# Substitutions in a minibinder against a Staphylococcus phage head completion protein

The binder covered a patch of the Staphylococcus phage head completion protein made up of strands, a helical stretch and neighboring loops. This surface mixes aliphatic and aromatic side chains with polar and charged ones.

Target sequence: MRYDDRVNIVRKQDGAYNPDTGKKESINIVLFDNVPCNVNPLSPARAQASFGNVYQDITVIRLQRYNNDDLIRATHAYVNGRAYKIVKVVEYRHDIAIYANEVK

Starting design, a helical minibinder of 81 residues: SMSYKEEVIALIEEIKELIAEDDEENLSEIYSKLQLAYIDRYALAEQHPDDPDLEELSEVINKLVKEFKRMKEKFEREHNQ

Structure prediction before any mutation:
């Protein structure tokens, strides 16, 4: 498996009140910065248009496993100029799979 | 913590209940749970490729996807009347 892409993984959460705007601002806590990854759709080749877009909407972002316990707190991933909302993180012995939907 | 097999089975039952309610407001939740069920079944297959239930779980999920699609199309037609 080739890790030709680079991903930023964050926890997006409500932050401090901004008195200039009168609103709470979203804060991106960076968990991984510019990490090598592989990006592919989850959809199997046989999941054709007849099943609609349920499976084709899932993108799989794979990383090599690091000693870092913060991935369970991750909410968003950014790769190739696209934003993804994380649906699930699955940890294997040597790699991690992030399943996500693109945010438009 | 729950195994992926236990999670898939729980999700399938929750999806069936949401579909049976026949409520347009459930469409988003059904969609999200179908994605989770598909992911958990993939994780189960990667961890336990010999599990005898893998094919049956895939067939049930695919059936629920078809039911979801029919439900979504029904509500779309009702909005166009």
């Amino acid at each position: 498996m080739r890790y030709d892409d680079r991903v930023n993984i964050v926890r997006k959460q409500d932050g401090a009140y901004n008195p200039d705007t009168g609103k709470k601002e979203s804060i991106n806590i960076v968990l991984f910065d510019n990490v090598p990854c592989n990006v592919n759709p989850l959809s199997p080749a046989r999941a054709q248009a007849s099943f609609g877009n349920v499976y084709q909407d899932i993108t799989v972002i794979r990383l090599q496993r690091y000693n870092n316990d913060d991935l369970i707190r991750a909410t968003h991933a950014y790769v190739n100029g696209r934003a993804y909302k994380i649906v699930k993180v699955v940890e294997y012995r040597h790699d991690i799979a992030i399943y996500a939907n693109e945010v438009k | 913590s729950m195994s992926y097999k236990e999670e898939v089975i729980a999700l399938i039952e929750e999806i069936k209940e949401l579909i049976a309610e026949d409520d347009e407001e459930n469409l988003s939740e059904i969609y999200s749970k179908l994605q989770l069920a598909y992911i958990d079944r993939y994780a189960l297959a990667e961890q336990h490729p010999d599990d005898p239930d893998l094919e049956e779980l895939s067939e049930v999920i695919n059936k629920l996807v078809k039911e979801f699609k029919r439900m979504k199309e029904k509500f779309e037609r009702e909005h166009n009347q």

All structures and outcomes here were computed with a structural model, so they are plausible predictions that no measurement has verified. Each variant was compared with its parent, the best design up to that point. Residues belong to the binder unless marked as the target's.

## 1. I39N

I39 lay in helix 2 and had no assignable contacts, because the starting design could not be placed reliably on the target. With asparagine there, predicted affinity fell, and the parent was kept. The variant's placement was also uncertain, so contacts could not explain the result, though the position may prefer a hydrophobic side chain.

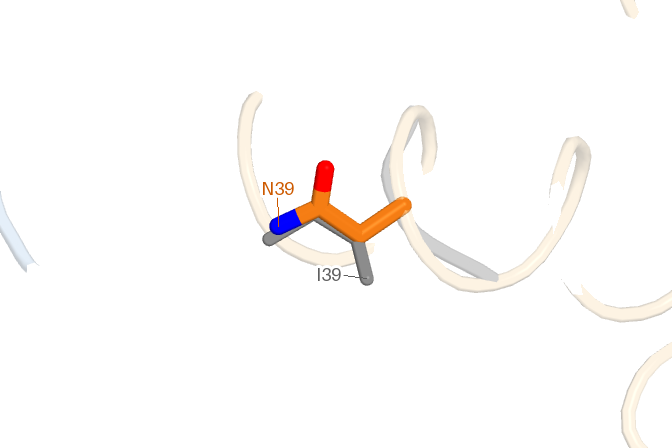
I39N with the old binder laid onto the new pose, the old side chain gray and the new one orange; target residues, blue in close-ups, are too distant to be drawn here. Throughout, dashed lines are the polar contacts of just the one model drawn; the text follows the consensus of the predictions, so the two can differ.

## 2. N62S

Serine replaced N62 in helix 3, whose partners on the target were likewise unknown. Predicted affinity fell, and the substitution was dropped. No dependable binding mode emerged to show why the shorter polar side chain fared worse.

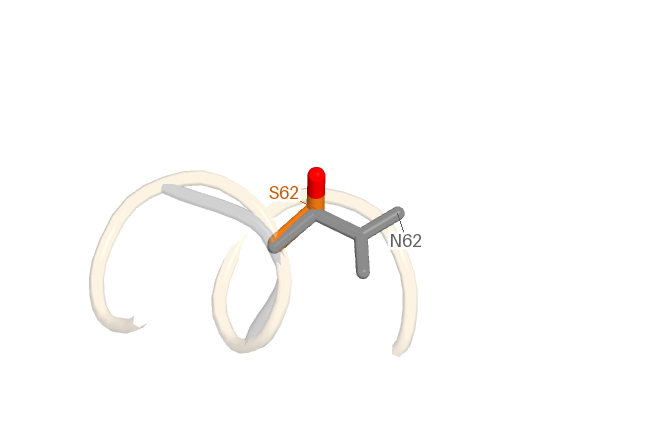
N62S with the old binder laid onto the new pose and no target residue near enough to draw.

## 3. Y4F

This substitution removed the hydroxyl from Y4 in helix 1, which had no defined contacts in the parent. The result was a fall in predicted affinity, so tyrosine stayed. The modelled complex remained too uncertain to suggest a cause.

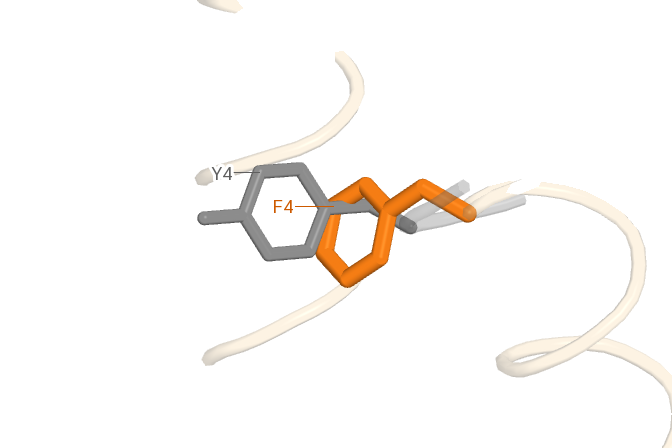
Y4F with the old binder superimposed on the new pose and no target residue within drawing range.

## 4. Q35F

Q35 in helix 2, also without assignable partners, gave up its amide for a phenyl ring. Predicted affinity fell, leaving the starting design as the parent. Neither design docked convincingly, so the loss could not be traced to a contact.

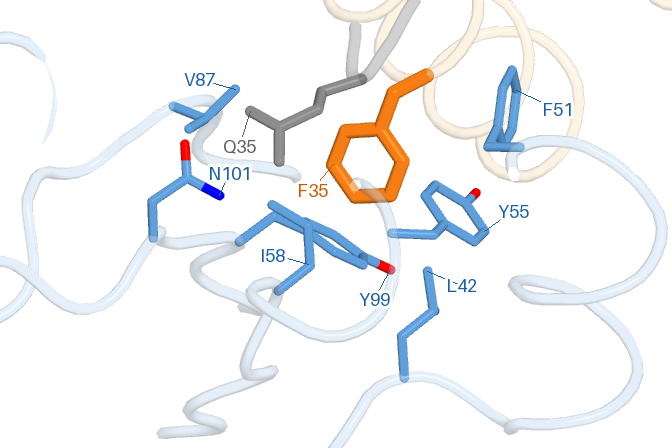
Q35F with target residues L42, F51, Y55, I58, V87, Y99 and N101.

## 5. E46M

Methionine replaced E46, an acidic residue in helix 2 with no established contacts. Predicted affinity rose, and this variant became the parent. The binder now took up a well-defined position, with M46 against target Y92. A flexible, nonpolar side chain probably suited that aromatic ring better than a carboxylate, which is costly to remove from water.

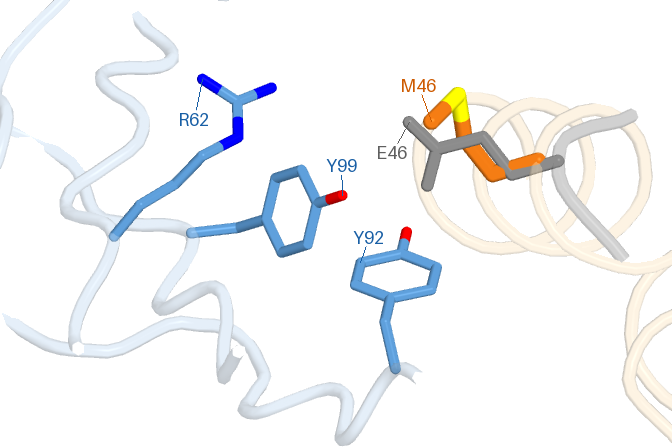
E46M with target residues R62, Y92 and Y99.

## 6. Y4F

Y4F was tried in the E46M parent, where Y4 rested on target V90. Predicted affinity fell sharply, and the variant was set aside. The binder no longer had a reliable placement. Since phenylalanine keeps the ring, the hydroxyl appeared to matter, although no hydrogen bond from it to the target was seen.

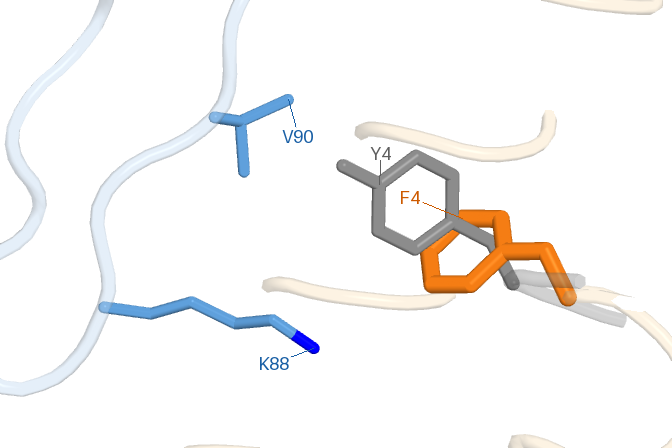
Y4F laid onto the earlier design's pose, with target residues K88 and V90.

## 7. Y42H

Y42 in helix 2, which lay against target L42 and Y99, was changed to histidine. This raised predicted affinity, making Y42H/E46M the parent. H42 kept both neighbors and added a hydrogen bond to target Y99. Elsewhere, F68 met target V54, while L36 lost touch with target V87. The smaller ring may have helped by offering a well-placed polar nitrogen while still filling the site.

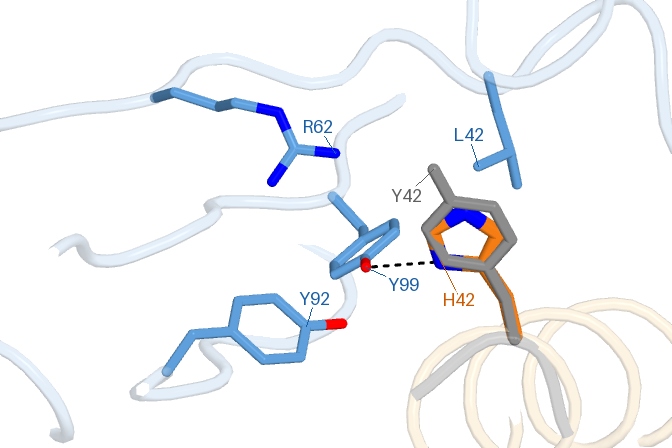
Y42H with target residues L42, R62, Y92 and Y99.

## 8. A43G

A43 in helix 2 touched target V90, and the change to glycine removed its methyl group. A large fall in predicted affinity followed, so alanine was retained. The variant could not be positioned with confidence. Glycine probably cost both a close nonpolar contact and some helix stability.

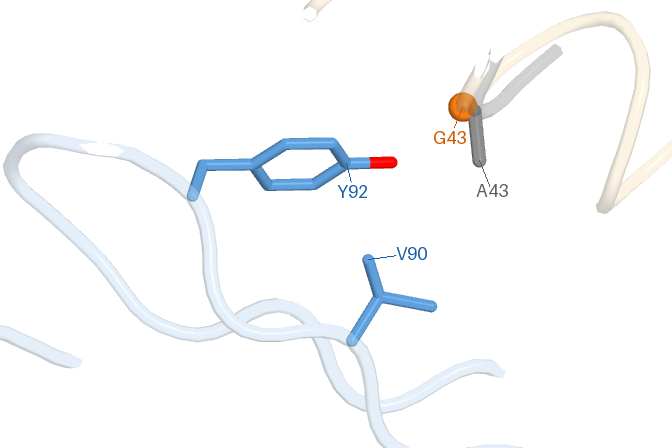
A43G with target residues V90 and Y92.

## 9. D40N

D40 in helix 2, which formed a salt bridge with target K88, was replaced by its neutral counterpart, asparagine. Predicted affinity held roughly steady, and the parent was kept. N40 still lay against target K88, and Y4 gained a contact with that lysine. The charge pair therefore seemed dispensable when a polar side chain of similar shape took its place.

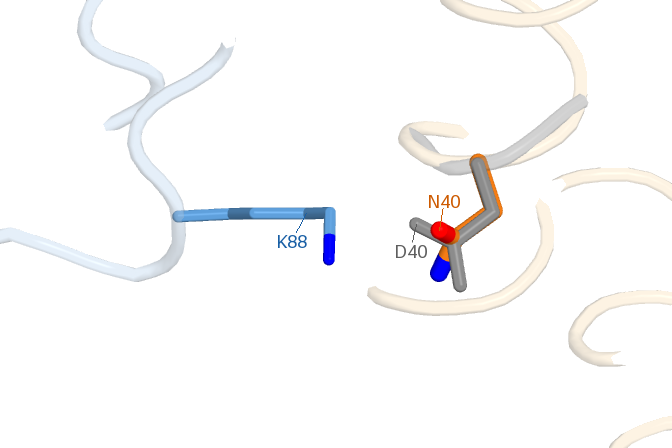
D40N with target residue K88.

## 10. Q35L

Leucine replaced Q35, which in this parent hydrogen-bonded to the backbone of target V54 and leaned on target I58. Predicted affinity fell steeply, and glutamine stayed. The variant's binding mode was unresolved. Leucine has similar bulk but no polar group, which pointed to the hydrogen bond as the important loss.

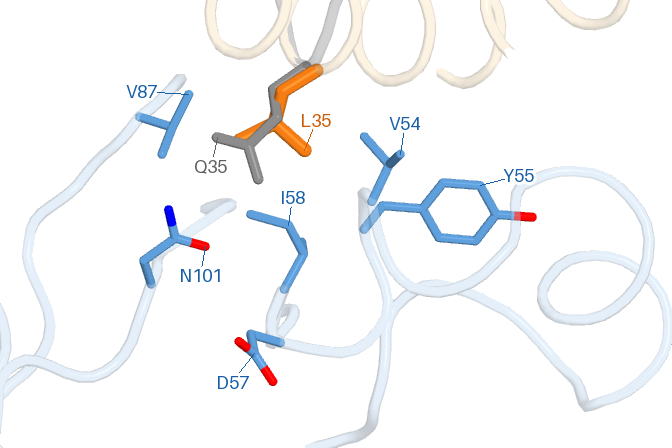
Q35L with target residues V54, Y55, D57, I58, V87 and N101.

## 11. Q35V

The same glutamine, with its links to target V54 and I58, was next changed to valine. The fall in predicted affinity was again large, and the variant was discarded. It had no trustworthy placement. Short and beta-branched, valine presumably offered neither the reach nor the hydrogen bonding of glutamine.

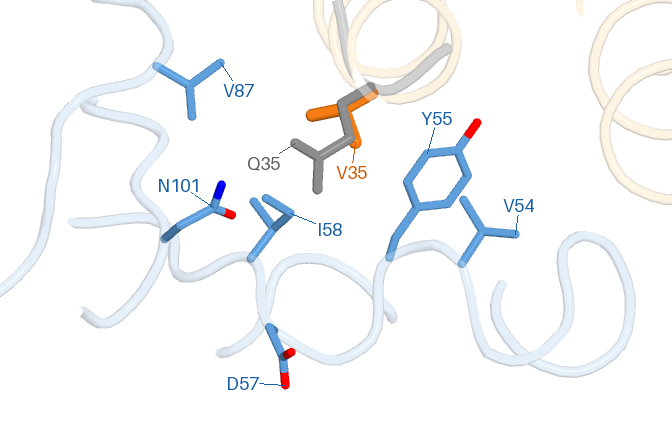
Q35V with target residues V54, Y55, D57, I58, V87 and N101.

## 12. Q35Y

Tyrosine put a ring and a hydroxyl where Q35 had met target I58 and the backbone of target V54. Predicted affinity fell far below that of the parent, which was retained. The docking again became uncertain. Together with the phenylalanine, leucine and valine variants, this suggested that the site favored a slender, flexible amide, and that a polar group alone was not enough.

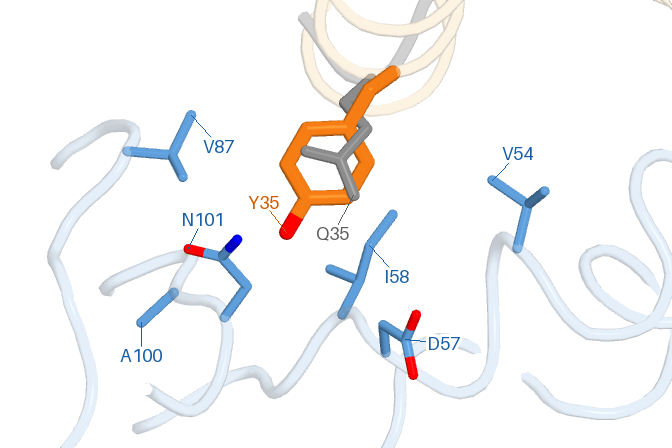
Q35Y with target residues V54, D57, I58, V87, A100 and N101.

## 13. Y4F

Y4 still touched target V90 in the Y42H/E46M parent when it was exchanged for phenylalanine. Predicted affinity fell heavily, and the substitution was not carried forward. The binder lost its defined position. All three backgrounds thus favored the hydroxyl, for a reason the contacts did not reveal.

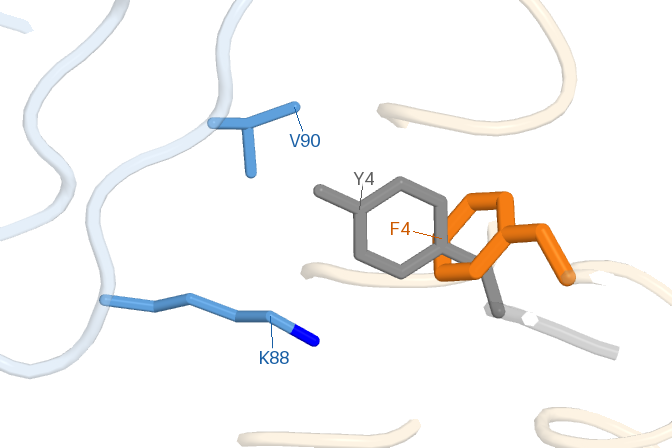
Y4F with target residues K88 and V90.

## 14. A43R

Arginine introduced a long, charged side chain at A43, next to target V90. The variant was rejected after a steep fall in predicted affinity. No reliable complex was obtained. With glycine also disfavored, the likely reading was a tight, nonpolar spot that suited a methyl group but could not accommodate arginine.

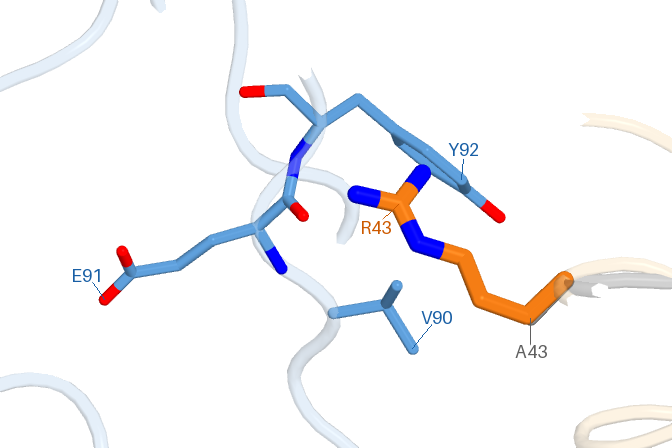
A43R laid onto the earlier design's pose, with target residues V90, E91 and Y92.

## 15. V65A

V65 in helix 3, in contact with target Y55, was trimmed to alanine. Predicted affinity rose, and Y42H/E46M/V65A became the parent. A65 made no persistent contact with the target, but helix 2 changed partners. Q35 traded its hydrogen bond to the backbone of target V54 for one to target N101. Both Q35 and Y38 now packed against target V54, and Y38 left target L42. Removing bulk may have let the helices settle more favorably, and alanine's preference for helices could also have contributed.

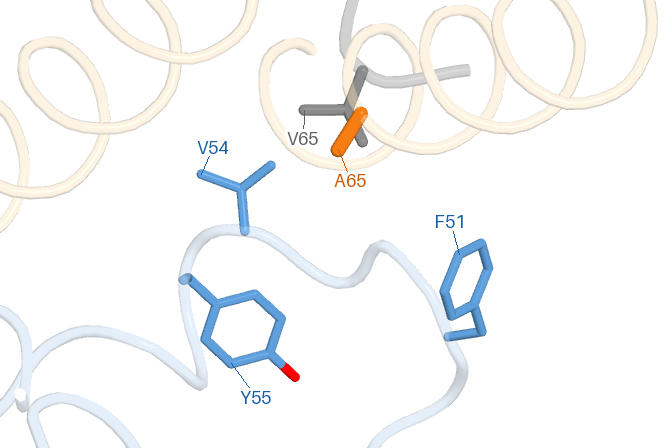
V65A with target residues F51, V54 and Y55.

## 16. S58L

S58 in helix 3, which had no lasting contact with the target, was replaced by leucine. A rise in predicted affinity made this variant the new parent. L58 reached target Y55, the ring that V65 had once touched. The longer, nonpolar side chain probably covered aromatic surface that serine could not.

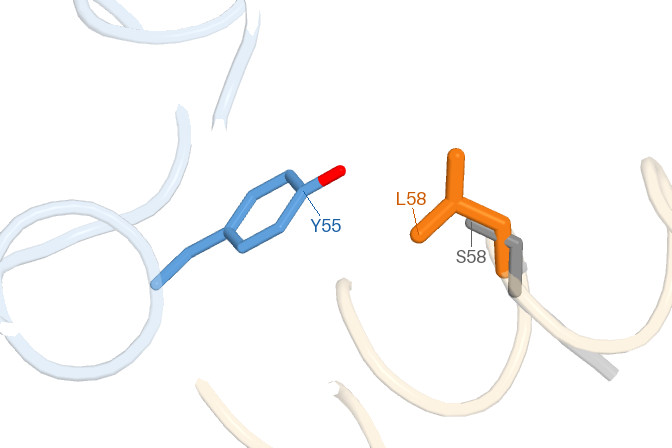
S58L with target residue Y55.

## 17. D40I

Isoleucine replaced D40, the salt-bridge partner of target K88. Predicted affinity fell by a wide margin, and aspartate was kept. I40 and L36 both lay against target K88, while A43 gained a backbone hydrogen bond to target Y92 and a contact with target Y99. Q35, however, lost its hydrogen bond to target N101. Because D40N had given up the salt bridge with little effect, lost charge alone was an unlikely cause. The branched, nonpolar side chain may instead have shifted helix 2 at the expense of Q35.

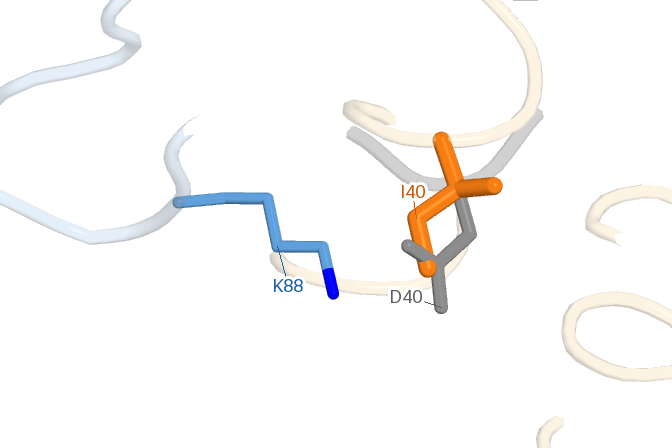
D40I with target residue K88.

## The best design

The highest-ranked design was variant 16, which carried Y42H/E46M/S58L/V65A. Its predicted affinity was far above that of the starting design, and its interface was modelled with confidence.

Final sequence: SMSYKEEVIALIEEIKELIAEDDEENLSEIYSKLQLAYIDRHALAMQHPDDPDLEELLEVINKLAKEFKRMKEKFEREHNQ

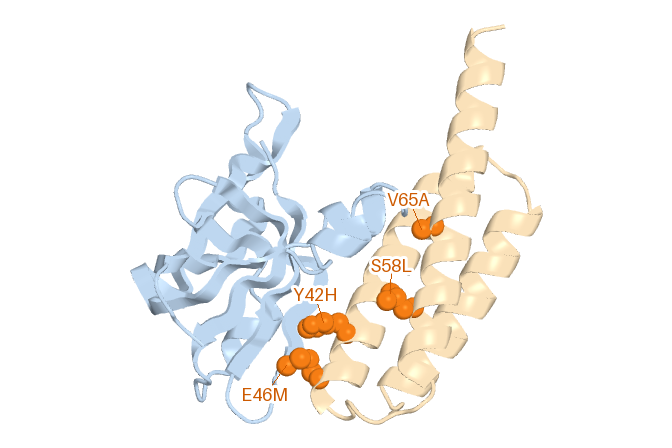
The whole final complex, with the target pale blue, the binder pale orange and the side chains that differ from the start shown as orange spheres.

## What this target wants from a binder

The predictions favored a largely hydrophobic interface carried by helices 2 and 3. Y31, L34, Q35, Y38 and F68 gathered around target V54, while Y38 and a leucine at 58 covered target Y55. I39 lay among target I58, V87, K88 and Y99, consistent with a preference for a nonpolar side chain there. A methionine at 46 joined Q47 on target Y92, and N62 and K66 rested on target F51.

The favored polar residues were glutamine at 35, hydrogen-bonded to target N101, and histidine at 42, hydrogen-bonded to target Y99. Y31, which was never varied, bonded to target D57. Position 40, beside target K88, accepted either aspartate or asparagine. Alanine was preferred at 43 and 65 and tyrosine at 4, although none of these made a steady contact in the final complex.

The predictions argued against aliphatic or aromatic replacements for Q35, isoleucine at 40, glycine or arginine at 43, and phenylalanine at 4. Asparagine at 39 and serine at 62 were also disfavored, though both were tried only before the binder had a reliable placement.